# Swapping residues in an antibody Fv against Immunity protein 22

A phenylalanine on a loop of Immunity protein 22, from Chryseobacterium, stood out in this site: the starting antibody gathered much of its CDR-H3 around that ring.

Target: MKEKVYSIDNYWDMTVIEGMADFKDNPCYFVNIFSENQNDWTDEYLLTLLPEDILILGKEVWKYWLYWLATSKETKIPHPHDYADQRKNKSFENLLSVDQNPEEYIKAEHNYQNQIVFNDYLQSNSPTMKAKGLFSGKIDGTETFVEWLDEVPLL

Starting Fv: VH: QVQLQQSGPRLVRPSQTLSLTCAISGDSIFSGGSGWNWIRQSPSRGLEWLGYTKYYYYWYNDYAVSVKSRITVNPDTSRNQFTLQLNSVTPEDTALYYCARQPGRYYFLYWGQGTLVTVSS VL: QSALTQPASVSGSPGQSITISCTGTSSKVVNGLFLSWYQQHPDKAPKVLLYYVNIRRSGVSSRFSGSKSGNTASLTISGLQAEDQADYHCSSYAGSYGVVFGGGTKLTVL

The predicted pose of the binder on its target:
Amino acid sequence: MKEKVYSIDNYWDMTVIEGMADFKDNPCYFVNIFSENQNDWTDEYLLTLLPEDILILGKEVWKYWLYWLATSKETKIPHPHDYADQRKNKSFENLLSVDQNPEEYIKAEHNYQNQIVFNDYLQSNSPTMKAKGLFSGKIDGTETFVEWLDEVPLL
Amino acid sequence: QVQLQQSGPRLVRPSQTLSLTCAISGDSIFSGGSGWNWIRQSPSRGLEWLGYTKYYYYWYNDYAVSVKSRITVNPDTSRNQFTLQLNSVTPEDTALYYCARQPGRYYFLYWGQGTLVTVSS
Amino acid sequence: QSALTQPASVSGSPGQSITISCTGTSSKVVNGLFLSWYQQHPDKAPKVLLYYVNIRRSGVSSRFSGSKSGNTASLTISGLQAEDQADYHCSSYAGSYGVVFGGGTKLTVL
């Protein structure tokens, strides 16, 4: 059964590494298990259940990333990671003192706050399942699906 | 085989800049969506993560709060290596410095051999 | 002090099981996805044993296992062997502080 992928937060050489998807109709965060013996990513994933409010925040983070990618040349807002790094050193008010696009900075700040909440959730919650994941569709996460196989509950 | 080979000076004077290099062999610095990290170890503070650089569409960084104002980690893609630069060092920066590859979030799978750096006059 | 606290030392005899604790200032520091354990022999770099709480690195014996309860994560080594004598470090992601390590535990095999 193919399940919906909501985001692809990390990707390498045809391998989906990390993101959000459904697992038996329940939203989850997934992360690939790297093999040192093969020096390569595997087809095995750890799954962490996401409550609906955390999924919504994660989707908004993913939507902002796609927006930024499509518009960054025009808006001149830093890459979301660089914004987060600058924000650690400067208050939002100090970033707004820059003579550009305050509305775009408000969007970037909202995204930054969503990332904090999402990462706090992952920091406080353990994976509950390991599974083999077979991904198909577009690698940008817009029409991406996964089939979960060989599921093993974690304790 | 993937190896991380460290180089750089072992003695640095206070107020100067500590610079270390980590050369990657057997794989590309772009490989695996990996973070390229610096970690140090001292008797007084144990293991201490310093920061990384990572490629995902862009090169970006994250740094420990304790050193954020003084640290830079840069990729050097033409030489397949990455560097640590720590400004305005004091004797408290004396430590064994490691580079490390982070394939996923916040665990360090491959480590360099370590470089003992002493900061003293 | 560190956000992660470990006992300074633990000892055991060959064949016994021992447990090394890692206690955080809150459950968020030790009860999350980003918890890992490292083994470090003298004059060597640390080597990850467990990451993502209880995923063993390829080639690590099933004698090593991880668990957590409340603010405390635990590394258990069963069937203790002489080569297990080393320093052991826990690690977690601590938000704005980045990655943090515990102070380390020296395991002596008697």

All structures and binding effects here were computed, and nothing was measured. HC and LC denote the binder's heavy and light chains, each numbered sequentially.

## Step 1: HC Y56M, LC K28S, LC N31S

Together, HC Y56M, LC K28S and LC N31S had a negative predicted effect. In CDR-H2, HC Y56 had hydrogen-bonded to the backbone of target I8 and lain against D9, N10 and Y11, while the CDR-L1 pair only grazed the target. Methionine lacks tyrosine's hydroxyl, but the variant could not be placed reliably, so the cause stayed open.

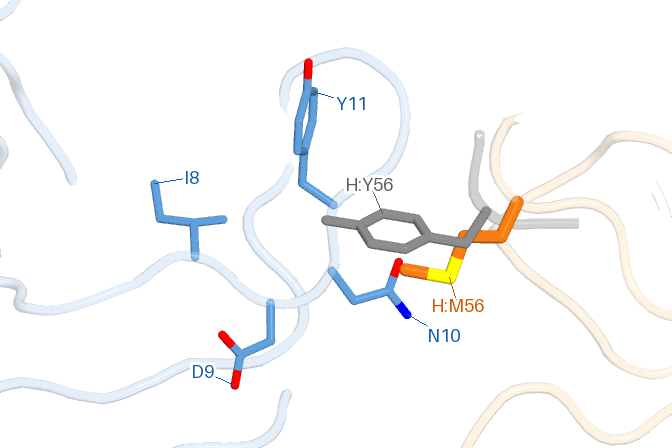
HC Y56M, with the old side chain gray, the new one orange, and target I8, D9, N10 and Y11 blue. In every panel, a dashed line is a polar contact in that particular model; the text follows the consensus of the predictions, so the two can differ.

## Step 2: LC S58H

The predicted effect of LC S58H, in CDR-L2, was about neutral, so the baseline stayed. Serine had hydrogen-bonded to target N37, whereas histidine just brushed target E36. New packing between LC K28 and target Q123 may have compensated.

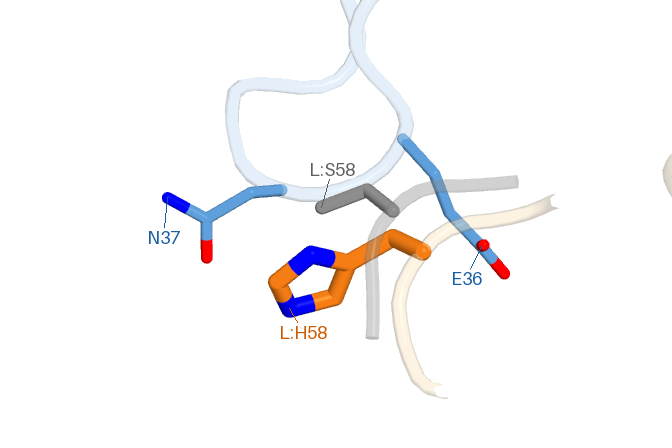
LC S58H beside target E36 and N37.

## Step 3: HC R105N, LC K28D, LC A94G

Combining HC R105N, LC K28D and LC A94G gave a negative prediction. The CDR-H3 arginine had formed a salt bridge with target E18 and a hydrogen bond with N119; the LC positions were peripheral. Short, neutral asparagine cannot make that salt bridge, a plausible cost, though no dependable structure emerged.

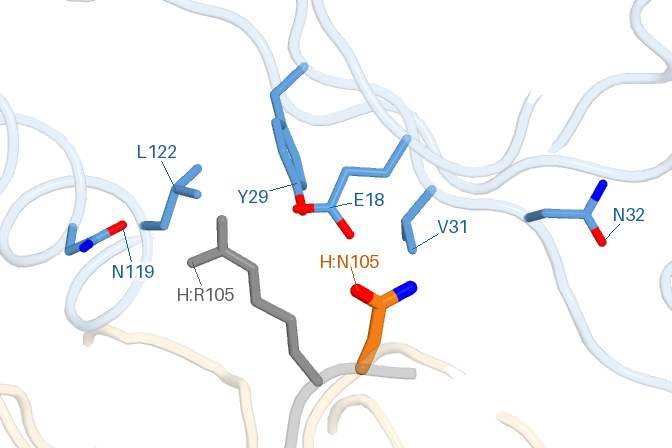
HC R105N laid onto the earlier pose, near target E18 and N119.

## Step 4: HC Y60T, HC N61S, LC G32Q

For HC Y60T, HC N61S and LC G32Q, the predicted effect was negative. HC Y60 had rested on target H81, the HC N61 backbone had bonded to that histidine, and LC G32 had paired backbones with target Q123. Losing a ring or a flexible glycine might disturb these contacts, but the new arrangement was uncertain.

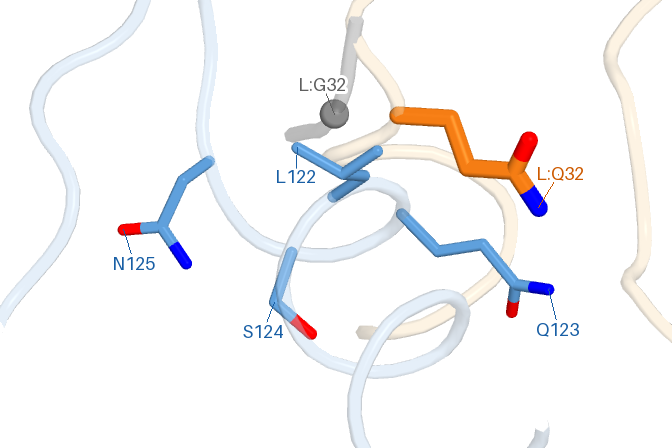
LC G32Q alongside target L122 through N125.

## Step 5: HC S31D, HC G33A, HC Y56L

HC S31D, G33A and Y56L came out negative in the prediction. In CDR-H1, HC S31 had leaned on target W12 while HC G33 skimmed it. Leucine cannot reproduce the HC Y56 hydrogen bond, but without a trustworthy pose no single swap could be blamed.

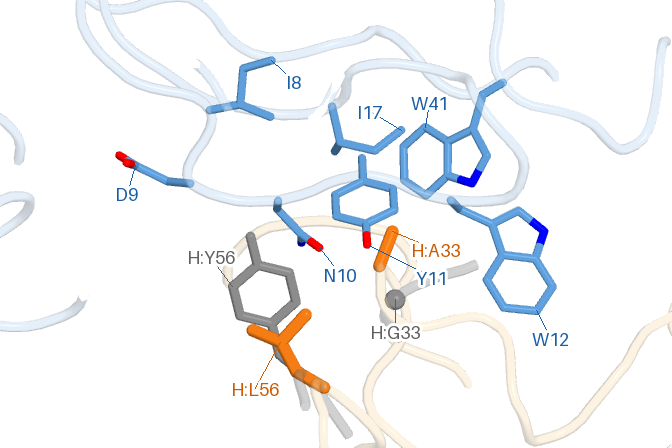
HC Y56L and G33A near target I8 through W12 and W41.

## Step 6: HC D27H, HC Y56N, HC R105Y

A negative predicted effect followed HC D27H, Y56N and R105Y. HC D27 had hardly reached target N39. As in step 3, the charge paired with target E18 was removed, which suggested a role for HC R105 without isolating it. The variant's contacts were unresolved.

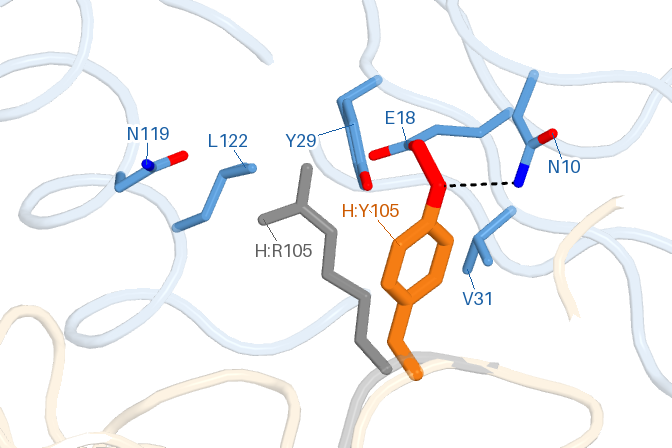
HC R105Y among target E18, Y29, N119 and L122.

## Step 7: HC Y56I, LC Y51N, LC Y93R

With HC Y56I, LC Y51N and LC Y93R, the predicted effect was roughly neutral, and none was kept. Isoleucine left target I8 through Y11 for glancing contact with H79 and H81. Framework LC N51 made no steady contact, while LC R93 retained the backbone bond to target Q123 but not the packing.

Elsewhere, HC N61 and R105 lost hydrogen bonds, and LC R57 gained one to the target F34 backbone. The tyrosine at HC 56 thus appeared dispensable, at least in this combination.

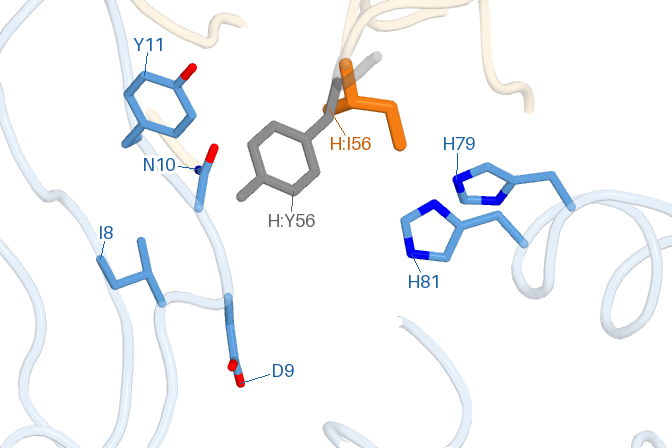
HC Y56I with target I8 through Y11, H79 and H81.

## Step 8: HC Y60F, HC G104D, LC S58R

The prediction for HC Y60F, HC G104D and LC S58R was negative. These swaps took a hydroxyl off the ring on target H81, added a charge near target W41 and replaced the serine bonded to target N37. With no reliable pose, the contacts offered no explanation.

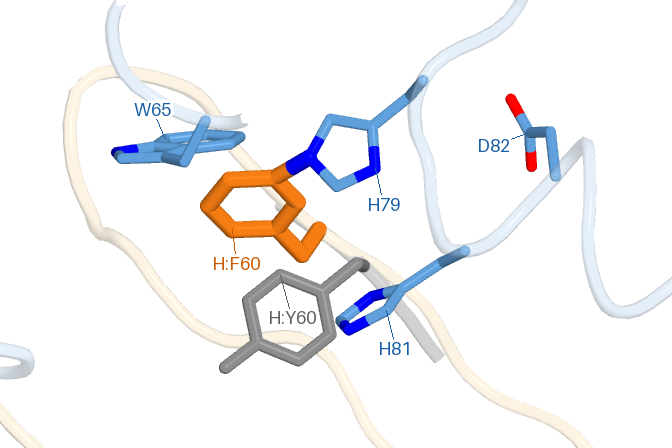
HC Y60F near target W65, H79, H81 and D82.

## Step 9: HC G32K, HC Y56K, LC S96N

HC G32K, HC Y56K and LC S96N had a large positive predicted effect and became the new baseline. HC G32 had offered only a backbone hydrogen bond to target W41. Lysine kept it, added a salt bridge to target D13 and a hydrogen bond to T15, and lay along Y11 and T15.

HC K56 traded tyrosine's bond to target I8 for a salt bridge with D9 and a bond to the N10 backbone, still resting on Y11. In CDR-L3, LC N96 reached target K88, where serine had made no lasting contact.

Lysine probably suited this patch because its hydrocarbon stem can cover an aromatic ring while its tip meets an aspartate. The gain came despite lost packing on target W12 and W65, and the credit belonged to the swaps jointly.

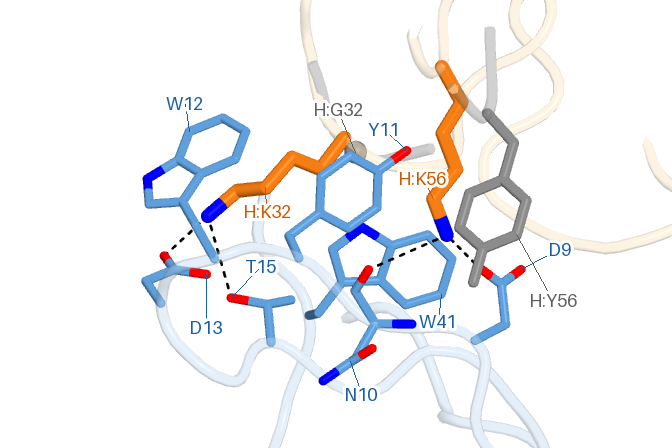
HC Y56K and G32K with target D9, Y11, D13, T15 and W41.

## Step 10: LC K28D

On its own, LC K28D had a negative predicted effect. In the new baseline, this CDR-L1 lysine formed a salt bridge with target D120. Aspartate put a like charge there instead, so repulsion was a likely cause.

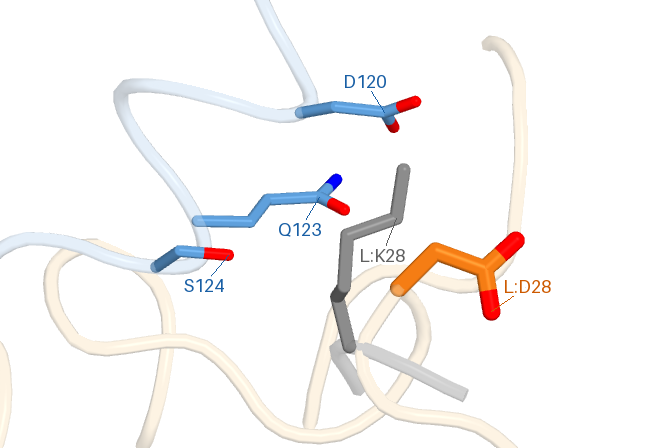
LC K28D near target D120, Q123 and S124.

## Step 11: LC N31K

The computed effect of LC N31K was negative. Asparagine and lysine each sat against target S124, so the contacts did not explain the drop.

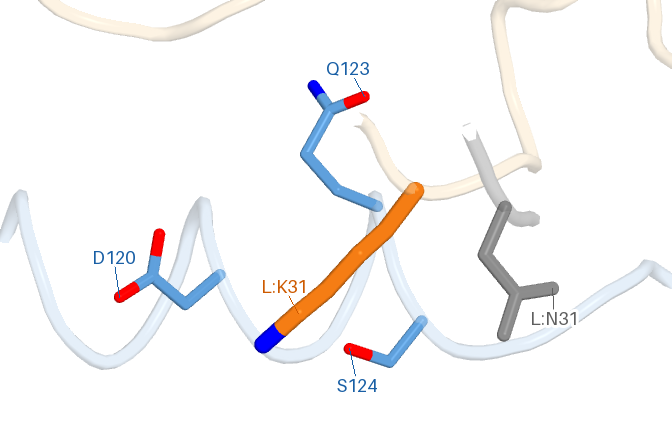
LC N31K beside target D120, Q123 and S124.

## Step 12: HC L109N

In CDR-H3, HC L109N gave a negative prediction. Leucine had covered target F34 and E36. Asparagine hydrogen-bonded to E36 but let go of the phenylalanine, and LC F34 also slipped off target L122. The new bond and some packing gained elsewhere apparently did not repay the lost nonpolar contact.

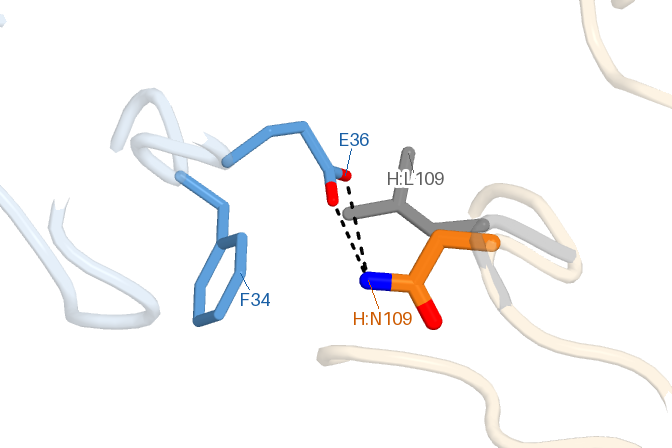
HC L109N with target F34 and E36.

## Step 13: LC K28V

LC K28V had a positive predicted effect and joined the baseline. Valine gave up the salt bridge to target D120 and only grazed Q123. Meanwhile LC V29 settled onto target S124, LC I55 onto target I33, and HC K68 onto target N89, so the benefit may have been indirect. Since the bridge was expendable, step 10 more likely reflected the added negative charge.

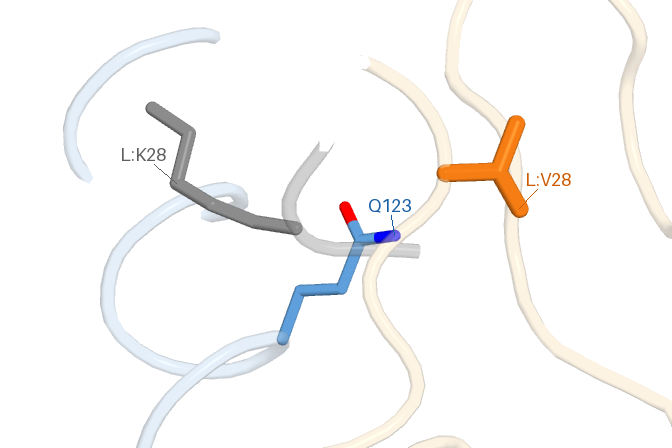
LC K28V near target Q123, with the old binder laid onto the new pose.

## Step 14: LC L33I

The predicted effect was about neutral for LC L33I, so leucine stayed. It had nestled against target Y29, L122 and P127, pairing backbones with L122 and N125. Isoleucine held on to L122 and P127 but lost Y29 and N125. New hydrogen bonds from HC Y110 and LC Y51 may have balanced that.

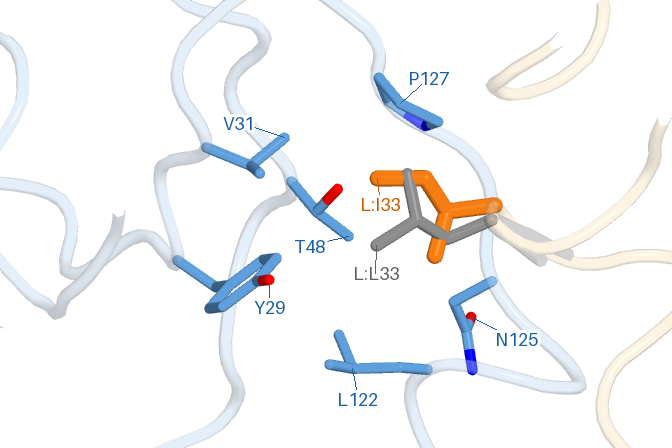
LC L33I among target Y29, L122, N125 and P127.

## Step 15: LC N31S, LC L33I, LC A94T

LC N31S, L33I and A94T together had a strongly negative predicted effect. Isoleucine kept leucine's packing partners but lost the backbone bonds to target L122 and N125. LC 31 exchanged its backbone bond to target N125 for packing on Q123, which LC T94 scarcely reached. HC contacts with target K88 and N119 also disappeared.

Because L33I alone was tolerated, the added swaps or the combination probably upset the CDR-L1 backbone pairing.

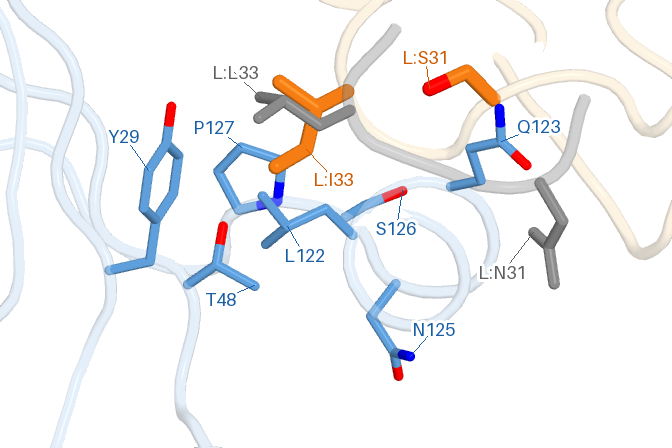
LC L33I and N31S with target Y29, L122, Q123, N125 and P127.

## Step 16: LC L33V

For LC L33V, the predicted effect was negative. Valine kept the backbone bond to target L122 and contact with P127, but lost the N125 bond and the packing on Y29 and L122. LC V29 also left target S124. The tolerated isoleucine had still packed against target L122, so valine was perhaps too short.

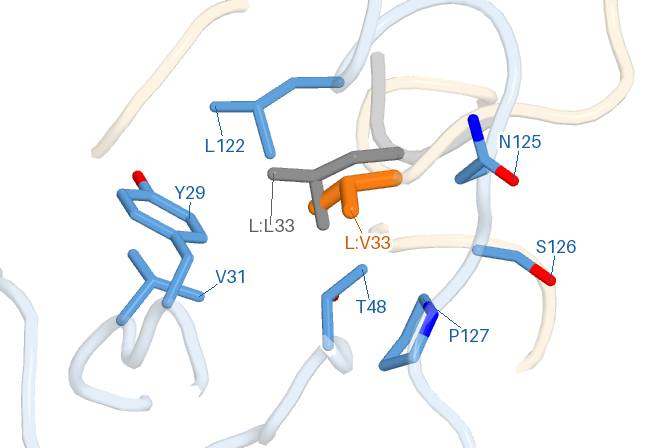
LC L33V among target Y29, L122, N125 and P127.

## What this target wants from a binder

The best design came from step 13. It carried HC G32K, HC Y56K, LC S96N and LC K28V, with a confidently modelled interface and a large positive predicted effect over the start.

Final Fv: VH: QVQLQQSGPRLVRPSQTLSLTCAISGDSIFSKGSGWNWIRQSPSRGLEWLGYTKYKYYWYNDYAVSVKSRITVNPDTSRNQFTLQLNSVTPEDTALYYCARQPGRYYFLYWGQGTLVTVSS VL: QSALTQPASVSGSPGQSITISCTGTSSVVVNGLFLSWYQQHPDKAPKVLLYYVNIRRSGVSSRFSGSKSGNTASLTISGLQAEDQADYHCSSYAGNYGVVFGGGTKLTVL

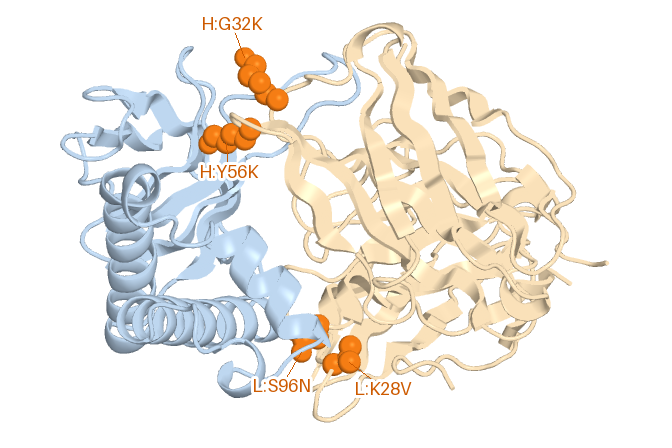
The final complex, with the target pale blue, the binder pale orange and side chains changed from the start as orange spheres.

The predictions favored long, positive side chains at HC 32 and 56, facing target D13 and D9 around Y11. These were tested only together with LC N96, which ended up against target K88 and hydrogen-bonded to Y112.

They also favored nonpolar leucine at HC 109 on target F34, valine at LC 28, and a leucine-sized residue at LC 33, with the CDR-L1 backbone paired to target L122, Q123 and N125. Keeping arginine at HC 105 opposite target E18 looked sensible, though that evidence came only from combined swaps.

The predictions argued against an acid near target D120, asparagine at HC 109, a shorter side chain at LC 33, lysine at LC 31, and combinations that loosened the CDR-L1 backbone pairing.